Interface edits in an antibody Fv designed against a PqqD family protein

The starting design was an antibody Fv that could not be placed with confidence anywhere on its target, a bacterial PqqD family protein or one domain of it. All structures and outcomes below are predictions, with no experimental measurement of affinity behind them.

Target sequence: MVGLIKKEFERRKGLSPDILRRARPVRNPVVESEAIENGVVLRAPLDSQPRPWLAKLARKMKLPETRTFELEAVGATVWELCDGKRTFGGIADELRKRYKMNRLEAEASLTAFLQTLTQRRLITMLLPKEEKKR

Starting design: VH: EVKLEESGGGLVQPGGSMKLSCAASGFTSPYITMDWVRQSPEKGLEWVAEIVIYKFLTATNYAESVKGRFTISRDDSRSVVYLQMNNLKPEDTGIYYCTGKEFVYWGQGTTLTVSS VL: DIVLTQSPASLAVSLGQRATISCRASESLLFEGRNWFNWFQQKAGQPPKFLIYAASKLASGVPARFSGSGSGTDFSLIIHPVEEDDTAVYFCQQTYSNPITFGGGTKLEIK

The two are predicted to dock like this:
């Protein structure tokens, strides 16, 4: 009950750069995407209606029943690369190649973007086998 | 295909502890709820615990009979849900199922026996 | 806690006939036009299988000979025509409020 109000952040603690770089982002498979001019529209359906107590809480917090997200061209590229097979580092390298970014720019931008997608439950970050207890 | 697989069951003495795991593959998505349900001849199907992820909210809920003794948690990095069970009682004996997407998908179950 | 009372506890039905299983809730399960009520089928040695949701909607892959009816507190699962493969225990469930609860089950046997 009380825990329903608190967002459980992954403790925003910095994952070590080595662990983060080997993490593999994966799209949530129920999120539909539709290509548009210079981007993609994501539709995250509520697979099931939230139960009455959760629906009441969500409305009190003004959360919409369904969610649509529009990603610009670079975001659409990142979305496509979140296949659960490519690592964070691999995606960052692809962005560097396609958009002529240096490593620091690519990794910083990618980190911020993936944090947003994770917070919105559009992707999951698969950590490597030797994950820390976090 | 979506698969849920429980592990970690076995024999434990009263007062002992056990940790169950539910590995998800093929993704039950979105992760709106993941629940543990147990089954015994004496009590039938009994809901135990859930972890709810709804948009940016994360919450846990427990049956009164296990509150304070059991803890459900999730490891985002491994797509695994856990049930930590402490101070186990004979009444906790049963087959434990993990279930997802509002009870649409079920694992095969793992058996917990609490007995001297 | 919301109590679900299933009846009968066991039922024997001839092949090709109609089976009706009842479930009564101690409180209404209707919220904003939806009944927060499901049916499950469980065959020996298997986990429960999701059968009907929202009282009357068939889960994916469930044959049309299964149907659900009722609203509020009184619900029925109807199997017509009954086939040999329908031998199982059937459970009702409410997801209206915590704790989530199940009925005691109805064992269906084909004569």
């Amino acid at each position: 009950m009380v825990g329903l109000i608190k967002k459980e952040f992954e403790r925003r603690k910095g994952l070590s750069p080595d662990i983060l770089r080997r993490a593999r982002p994966v799209r949530n498979p129920v999120v539909e995407s539709e290509a548009i001019e210079n981007g993609v529209v994501l539709r995250a359906p509520l697979d099931s209606q939230p139960r009455p107590w959760l629906a009441k809480l969500a409305r009190k917090m003004k959360l919409p029943e369904t969610r649509t997200f529009e990603l610009e061209a670079v975001g659409a590229t990142v979305w496509e690369l979140c296949d659960g097979k490519r690592t964070f580092g691999g995606i960052a390298d692809e962005l560097r190649k396609r958009y002529k970014m240096n490593r620091l720019e690519a990794e910083a931008s990618l980190t911020a973007f993936l944090q947003t997608l994770t917070q919105r439950r559009l992707i999951t970050m698969l950590l490597p086998k030797e994950e820390k207890k976090r | 295909e979506v698969k849920l697989e429980e592990s970690g069951g076995g024999l434990v003495q009263p007062g002992g502890s056990m940790k169950l795991s539910c590995a998800a593959s093929g993704f039950t998505s979105p992760y709106i709820t993941m629940d543990w349900v147990r089954q015994s001849p004496e009590k039938g199907l009994e809901w135990v615990a859930e972890i709810v992820i709804y948009k940016f909210l994360t919450a846990t809920n427990y049956a009164e009979s296990v509150k304070g003794r059991f803890t459900i948690s999730r490891d985002d990095s491994r797509s695994v849900v856990y049930l930590q069970m402490n101070n186990l009682k004979p009444e906790d004996t049963g087959i434990y199922y993990c279930t997802g997407k509002e009870f649409v998908y079920w694992g095969q179950g793992t058996t917990l026996t609490v007995s001297s | 806690d919301i109590v679900l009372t299933q009846s009968p506890a066991s039922l024997a039905v001839s092949l090709g006939q109609r089976a009706t299983i009842s479930c009564r809730a101690s409180e209404s399960l209707l919220f904003e036009g939806r009944n927060w009520f499901n049916w499950f089928q469980q065959k020996a040695g298997q986990p429960p299988k999701f059968l009907i949701y929202a009282a009357s909607k068939l889960a994916s892959g469930v044959p049309a000979r299964f149907s659900g009816s009722g609203s509020g507190t009184d619900f029925s699962l109807i199997i017509h025509p009954v086939e040999e493969d329908d031998t199982a225990v059937y459970f009702c469930q409410q997801t209206y409020s915590n704790p989530i609860t199940f009925g005691g089950g109805t064992k269906l046997e084909i004569k």

Numbering runs sequentially along each chain and follows no antibody scheme. Binder residues carry the prefix VH or VL, and unprefixed residues belong to the target. A script chose the edits, and each candidate was built on and compared with the best design to that point, called the current lead.

1. VH I53L and VH K55W, both in CDR-H2, tightened the predicted hold on the target relative to the starting design. The Fv now had a defined pose, in which VH W55 packed against P64 and hydrogen-bonded to its backbone. Tryptophan suits such a site because it offers a broad nonpolar face and a hydrogen-bond donor in one side chain. VH L53 made no consistent contact, so the tryptophan was the more visible contributor, although neither edit was tested alone. This candidate became the current lead.

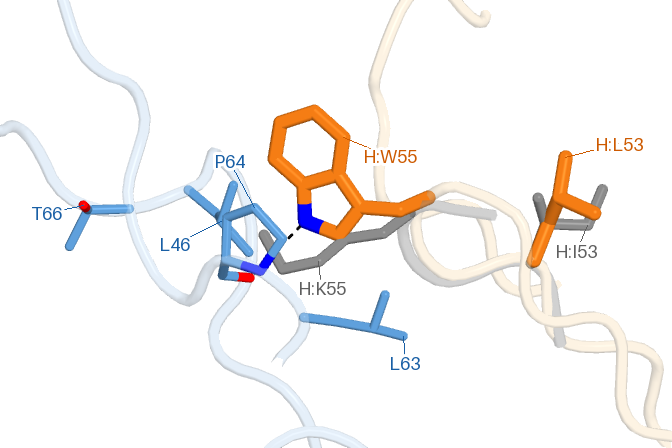
VH K55W and VH I53L near target L46, L63, P64 and T66, with old side chains in gray, new ones in orange and target residues in blue. Throughout, dashed lines are the polar contacts of just the one model drawn; the description keeps to bonds found in a majority of the models.

2. The predicted effect of VH Y31D, VH L57Y and VH K101D on binding was unfavorable. In the current lead, VH Y31 of CDR-H1 had rested on S48, Q49, P50 and L54, and VH L57 of CDR-H2 on the nonpolar L57, M61 and L63. VH K101 of CDR-H3 had only grazed D47 and S48. The candidate changed all three heavy-chain loops at once and could no longer be placed reliably, leaving no new contacts to explain the result. It was discarded.

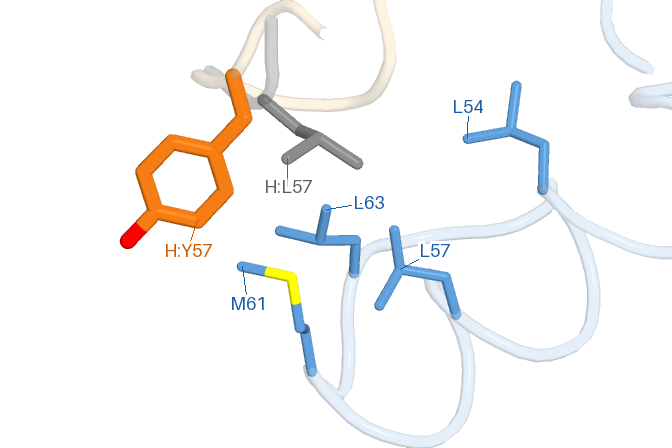
VH L57Y beside target L54, L57, M61 and L63.

3. As for VH Y31D, VH K101D and VH E102G, the binder was predicted to bind better, and its pose shifted. VH D31 traded the tyrosine's packing for a salt bridge with R67. VH D101 formed a salt bridge with R121 and hydrogen-bonded to the side chain and backbone of S48, while its own backbone paired with that of Q49. These gains came despite the like charge of D47 nearby and the loss of the salt bridge from VH E102 to R51. Elsewhere, VH F27 settled on R121 and VH T33 hydrogen-bonded to D47.

Both aspartates had also been present in candidate 2, so their value depended on the accompanying edit. Glycine at VH 102 may have let CDR-H3 approach the target loop more closely, or relieved a crowding of negative charge. All three edits were carried forward.

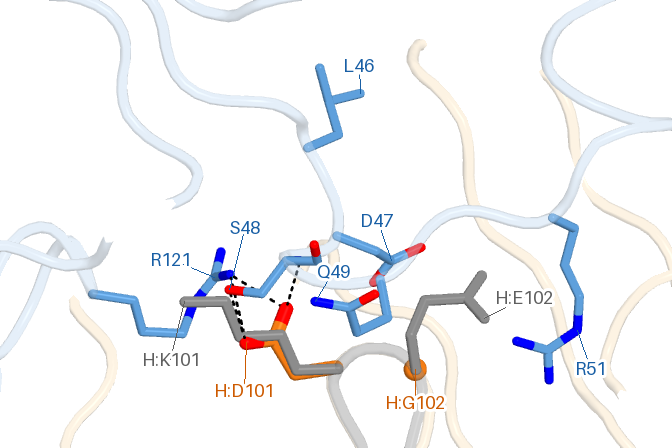
VH K101D and VH E102G near target D47, S48, Q49, R51 and R121.

4. Against the target, VH T33H with VL Y53N made for a much worse binder in the prediction. VH T33 had hydrogen-bonded to D47, whereas the larger histidine engaged R51 instead. The framework residue VL Y53 had lain on P29, V30 and Q49, and the shorter asparagine made no lasting contact. The pose moved, separating VH F27 from R121 and VH D101 from D47. New contacts with W53 evidently did not compensate, and neither edit was kept.

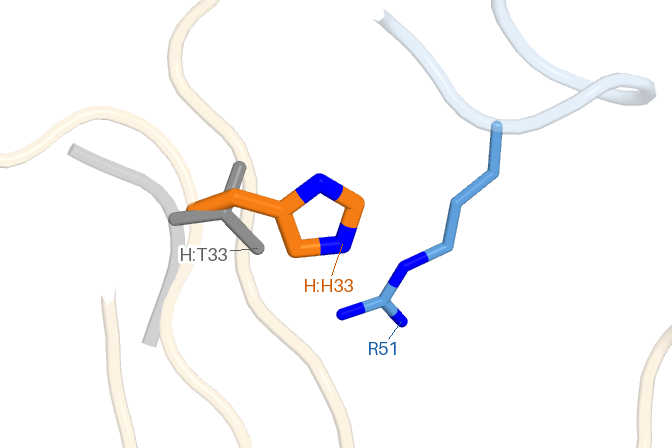
VH T33H beside target R51.

5. With VH P30G, VL F37L and VL S60N swapped in, the Fv was predicted to be a stronger binder. VH 30 and VL 37 had no regular contact with the target before or after. In CDR-L2, VL S60 had touched only T124, whereas the asparagine also reached V26 and hydrogen-bonded to N28 and T124. An amide, which can both donate and accept hydrogen bonds, plausibly suited this partly polar edge of the site, though indirect effects of the other edits could not be excluded. This candidate became the current lead.

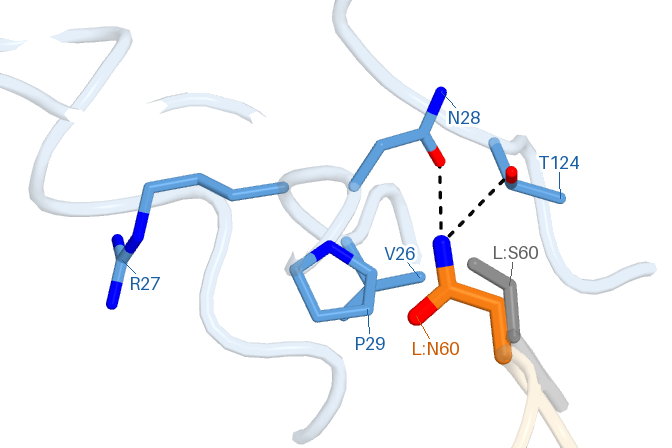
VL S60N near target V26, R27, N28, P29 and T124.

6. Within the binder, VL L58W and VL T95W sharply decreased the predicted affinity. VL L58 in CDR-L2 had made no stable contact, and VL T95 in CDR-L3 had merely brushed P52. No reliable pose remained. The bulky rings may have crowded the interface or disturbed neighboring loops, but the contacts could not establish this. The candidate was rejected.

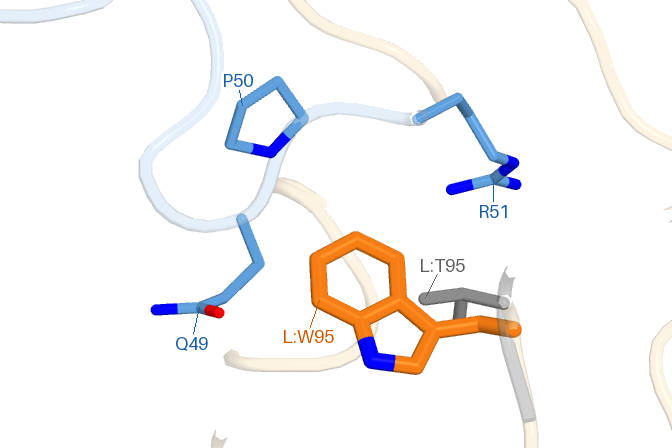
VL T95W near target Q49, P50 and R51.

7. VH F27P and VH F103Y left the modelled hold on the target far looser. VH F27 had packed on Q119 and R121. Proline packed on T118 and Q119 and kept a backbone hydrogen bond to R121, but offered no aromatic face to the arginine. VH Y103 lay on R51 just as the phenylalanine had. The salt bridge from VH D31 to R67 disappeared, and that aspartate now sat near the negative D47, which suggested that CDR-H1 had been displaced. The current lead was retained.

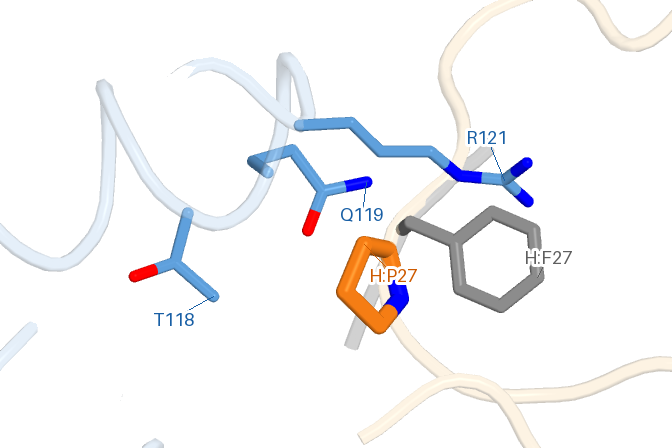
VH F27P near target T118, Q119 and R121.

8. The computed effect of VH G102N and VL W36F on binding was strongly unfavorable. Where the glycine had made only glancing contact, VH N102 hydrogen-bonded to D47, R51 and the backbone of Q49. However, VH T33 lost its bonds to D47, so the new side chain may simply have displaced an existing partner. In CDR-L1, VL W36 had covered both P50 and P52, while the smaller phenylalanine reached only P52. Aromatic rings pack well against proline, and that loss may also have mattered. Both edits were dropped.

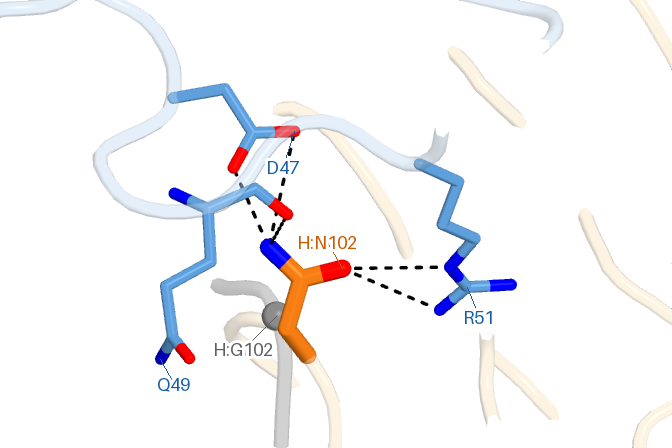
VH G102N near target D47, Q49 and R51.

9. As for VH G26F, VH D101E and VH V104S, the binder was expected to bind far worse. VH G26 had lightly touched T118 and Q119, and the phenylalanine packed on R12 instead. VH E101 kept the salt bridge to R121 and a hydrogen bond to S48, but lost the bonds to the backbone of S48 and Q49. This suggested that the short reach of aspartate mattered as well as its charge. VH S104 gave up the valine's packing on Q49. The pose shifted, removing VH F27 from Q119 and R121 and VH D31 from R67, and the candidate was set aside.

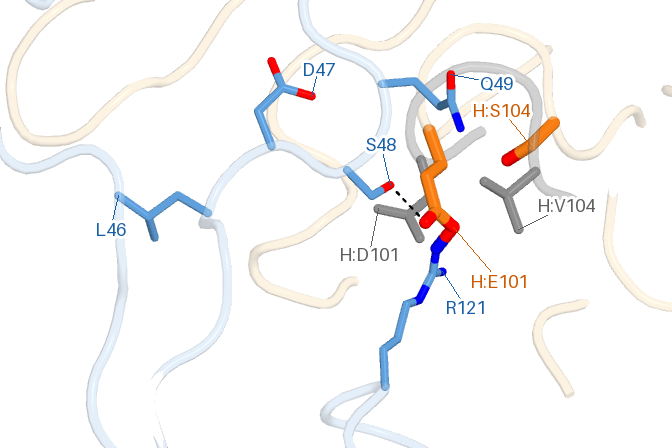
VH D101E and VH V104S near target D47, S48, Q49 and R121.

10. Against the target, VH F27Y and VL N60F made for a worse predicted binder. VH Y27 preserved the packing on Q119 and R121. VL F60 spread across V26, R27, N28, P29 and T124, but its ring could not supply the asparagine's hydrogen bonds. Broader packing thus seemed a poor exchange for polar contact here, although the added hydroxyl at VH 27 might have shared the cost. The current lead stood.

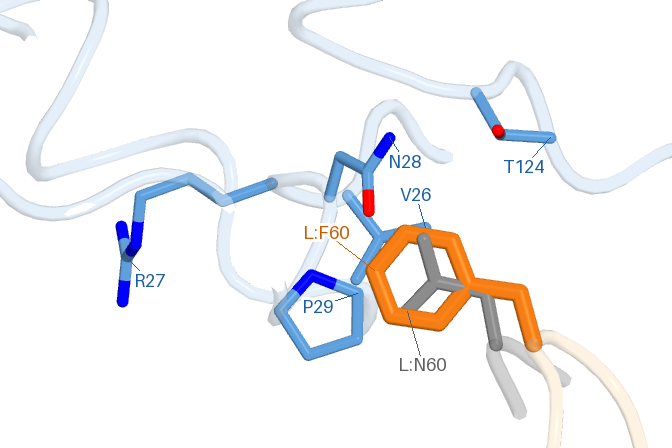
VL N60F near target V26, R27, N28, P29 and T124.

11. With VH Y54V and VH Y105L swapped in, the Fv was predicted to bind about as well as the current lead. VH Y54 had covered L46, L54 and A58, while valine reached only L54. VH L105 lost the tyrosine's contact with R121. New hydrogen bonds involving backbone atoms, from VH T28 to R121 and from VL N60 to R27, may have offset the reduced packing. Neither tyrosine appeared indispensable, but the edits were not adopted.

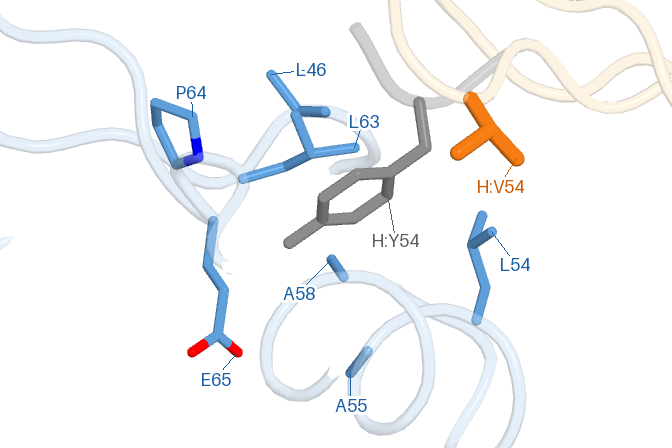
VH Y54V near target L46, L54, A58 and L63.

12. Within the binder, VH Y54L, VH F56D and VH D101R greatly decreased the computed affinity, and no dependable pose was found. The edits removed aromatic rings from L46, L54 and A58 (VH Y54) and from L63 (VH F56), and reversed the charge at VH 101. That reversal was the likeliest cause, since it put a long, positive side chain where aspartate had paired with R121 and bonded to S48. The edits were not separated, and none was carried forward.

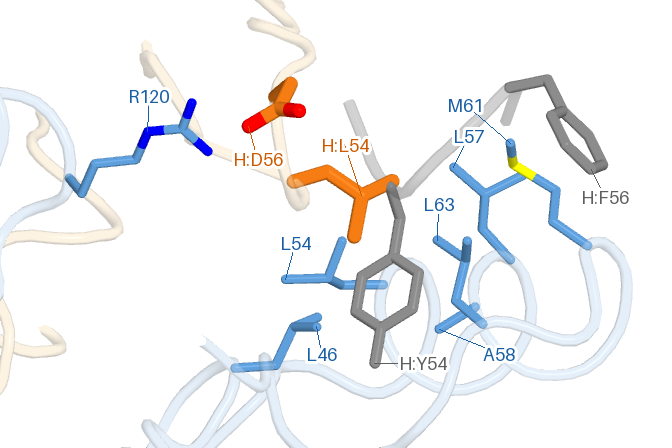
VH Y54L and VH F56D near target L46, L54, A58, M61 and L63.

13. VH F27N and VH L57Y left the predicted hold much looser. VH N27 made a backbone hydrogen bond to R121 but lost the ring's packing on Q119 and R121. VH Y57 lay on W53 and L57, whereas the leucine had covered L57, M61 and L63. VH W55 lost its bond to P64, and VH D31 again left R67 for the vicinity of D47. The resemblance to candidate 7 suggested that an aromatic ring at VH 27 helped keep CDR-H1 in position. The current lead was unchanged.

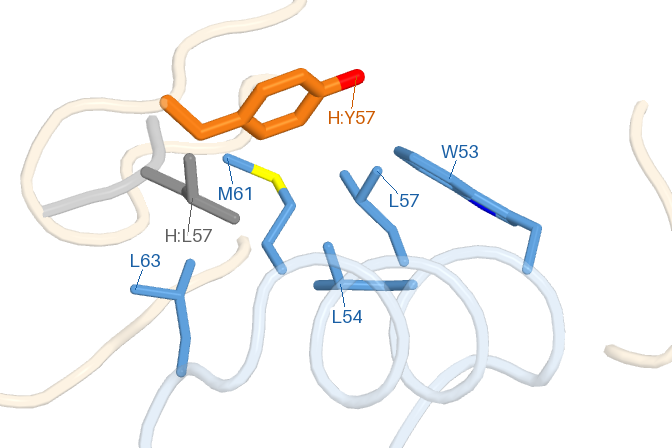
VH L57Y near target W53, L54, L57, M61 and L63.

14. The modelled effect of VH E50R and VL R34K on binding was severely unfavorable. VH E50 in CDR-H2 had formed a salt bridge with R51, and VL R34 in CDR-L1 had hydrogen-bonded to Q49. The candidate could not be positioned with any certainty. Setting one arginine against another was the more obvious liability, although lysine also has less reach and fewer hydrogen-bonding options than the arginine it replaced. Both edits were discarded.

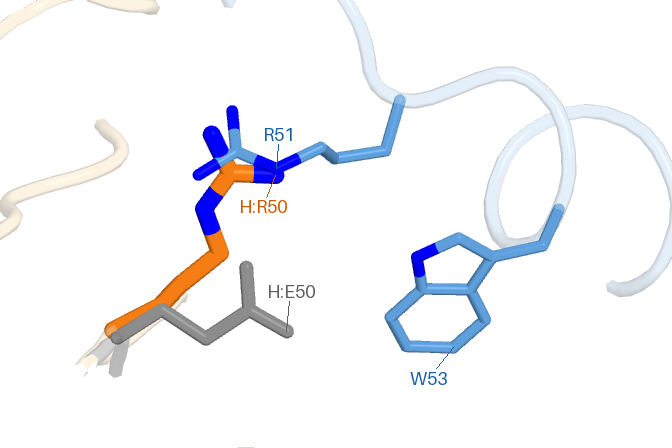
VH E50R near target R51 and W53.

15. As for VH F56D and VH L57Y, the binder was predicted to bind better. VH D56 gave up the phenylalanine's contact with L63 and found no regular partner. VH Y57 packed along the helix at L54, L57 and M61, gaining L54 in place of L63. VL N60 moved its hydrogen bond from N28 to the backbone of R27. The tyrosine's fit to this nonpolar surface may have helped, but the contacts only partly explained the gain. Both edits had appeared in poorer candidates, which showed how much their effect depended on context. Both were kept.

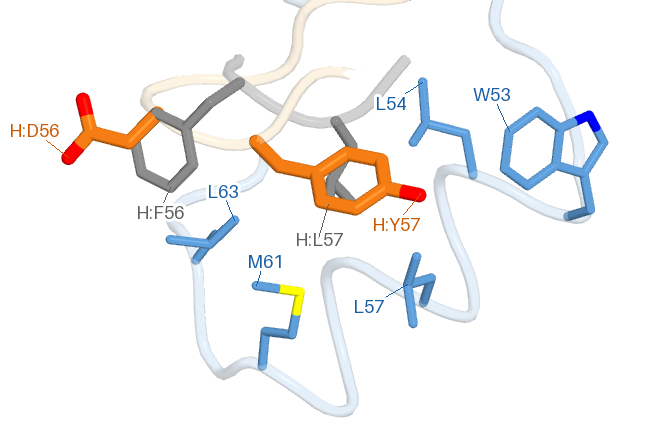
VH L57Y and VH F56D near target W53, L54, L57, M61 and L63.

Candidate 15 was the best design overall, with a confidently modelled interface and far better predicted binding than the start. It carried VH P30G, Y31D, I53L, K55W, F56D, L57Y, K101D and E102G on the heavy chain, and VL F37L and S60N on the light chain.

Final design: VH: EVKLEESGGGLVQPGGSMKLSCAASGFTSGDITMDWVRQSPEKGLEWVAEIVLYWDYTATNYAESVKGRFTISRDDSRSVVYLQMNNLKPEDTGIYYCTGDGFVYWGQGTTLTVSS VL: DIVLTQSPASLAVSLGQRATISCRASESLLFEGRNWLNWFQQKAGQPPKFLIYAASKLANGVPARFSGSGSGTDFSLIIHPVEEDDTAVYFCQQTYSNPITFGGGTKLEIK

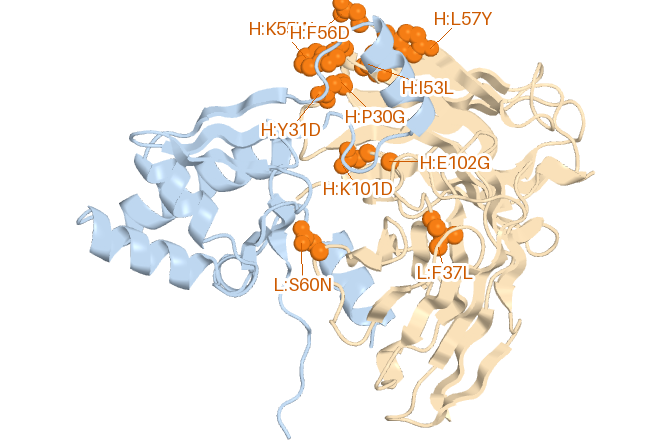
The final complex, with the target in pale blue, the binder in pale orange and side chains that differ from the start as orange spheres.

The predictions favored a binder that met the target's arginines with acids: VH D101 at R121, VH D31 at R67 and R121, VH D35 and VH E50 at R51, and VL E32 at R59. Along the loop from D47 to Q49, they favored short hydrogen-bonding side chains at VH T33 and VH D101, with glycine at VH 102. The largely nonpolar surface of L46, L54, L57, M61, L63 and P64 was covered by the aromatic VH W55, VH Y57 and VH Y54, the last apparently the least critical. Rings were also favored at VH 27, against Q119 and R121, and at VL 36, against P50 and P52, while a polar amide suited VL 60 near V26 and R27.

Because edits were always made in groups, the cautions apply most firmly to the combinations tested. The predictions disfavored positive charge at VH 50 or VH 101, longer side chains at VH 33, VH 101 or VH 102, loss of the ring at VH 27 or VL 53, and paired tryptophans at VL 58 and VL 95. They also disfavored new contacts gained at the cost of those that held the heavy-chain loops on the target.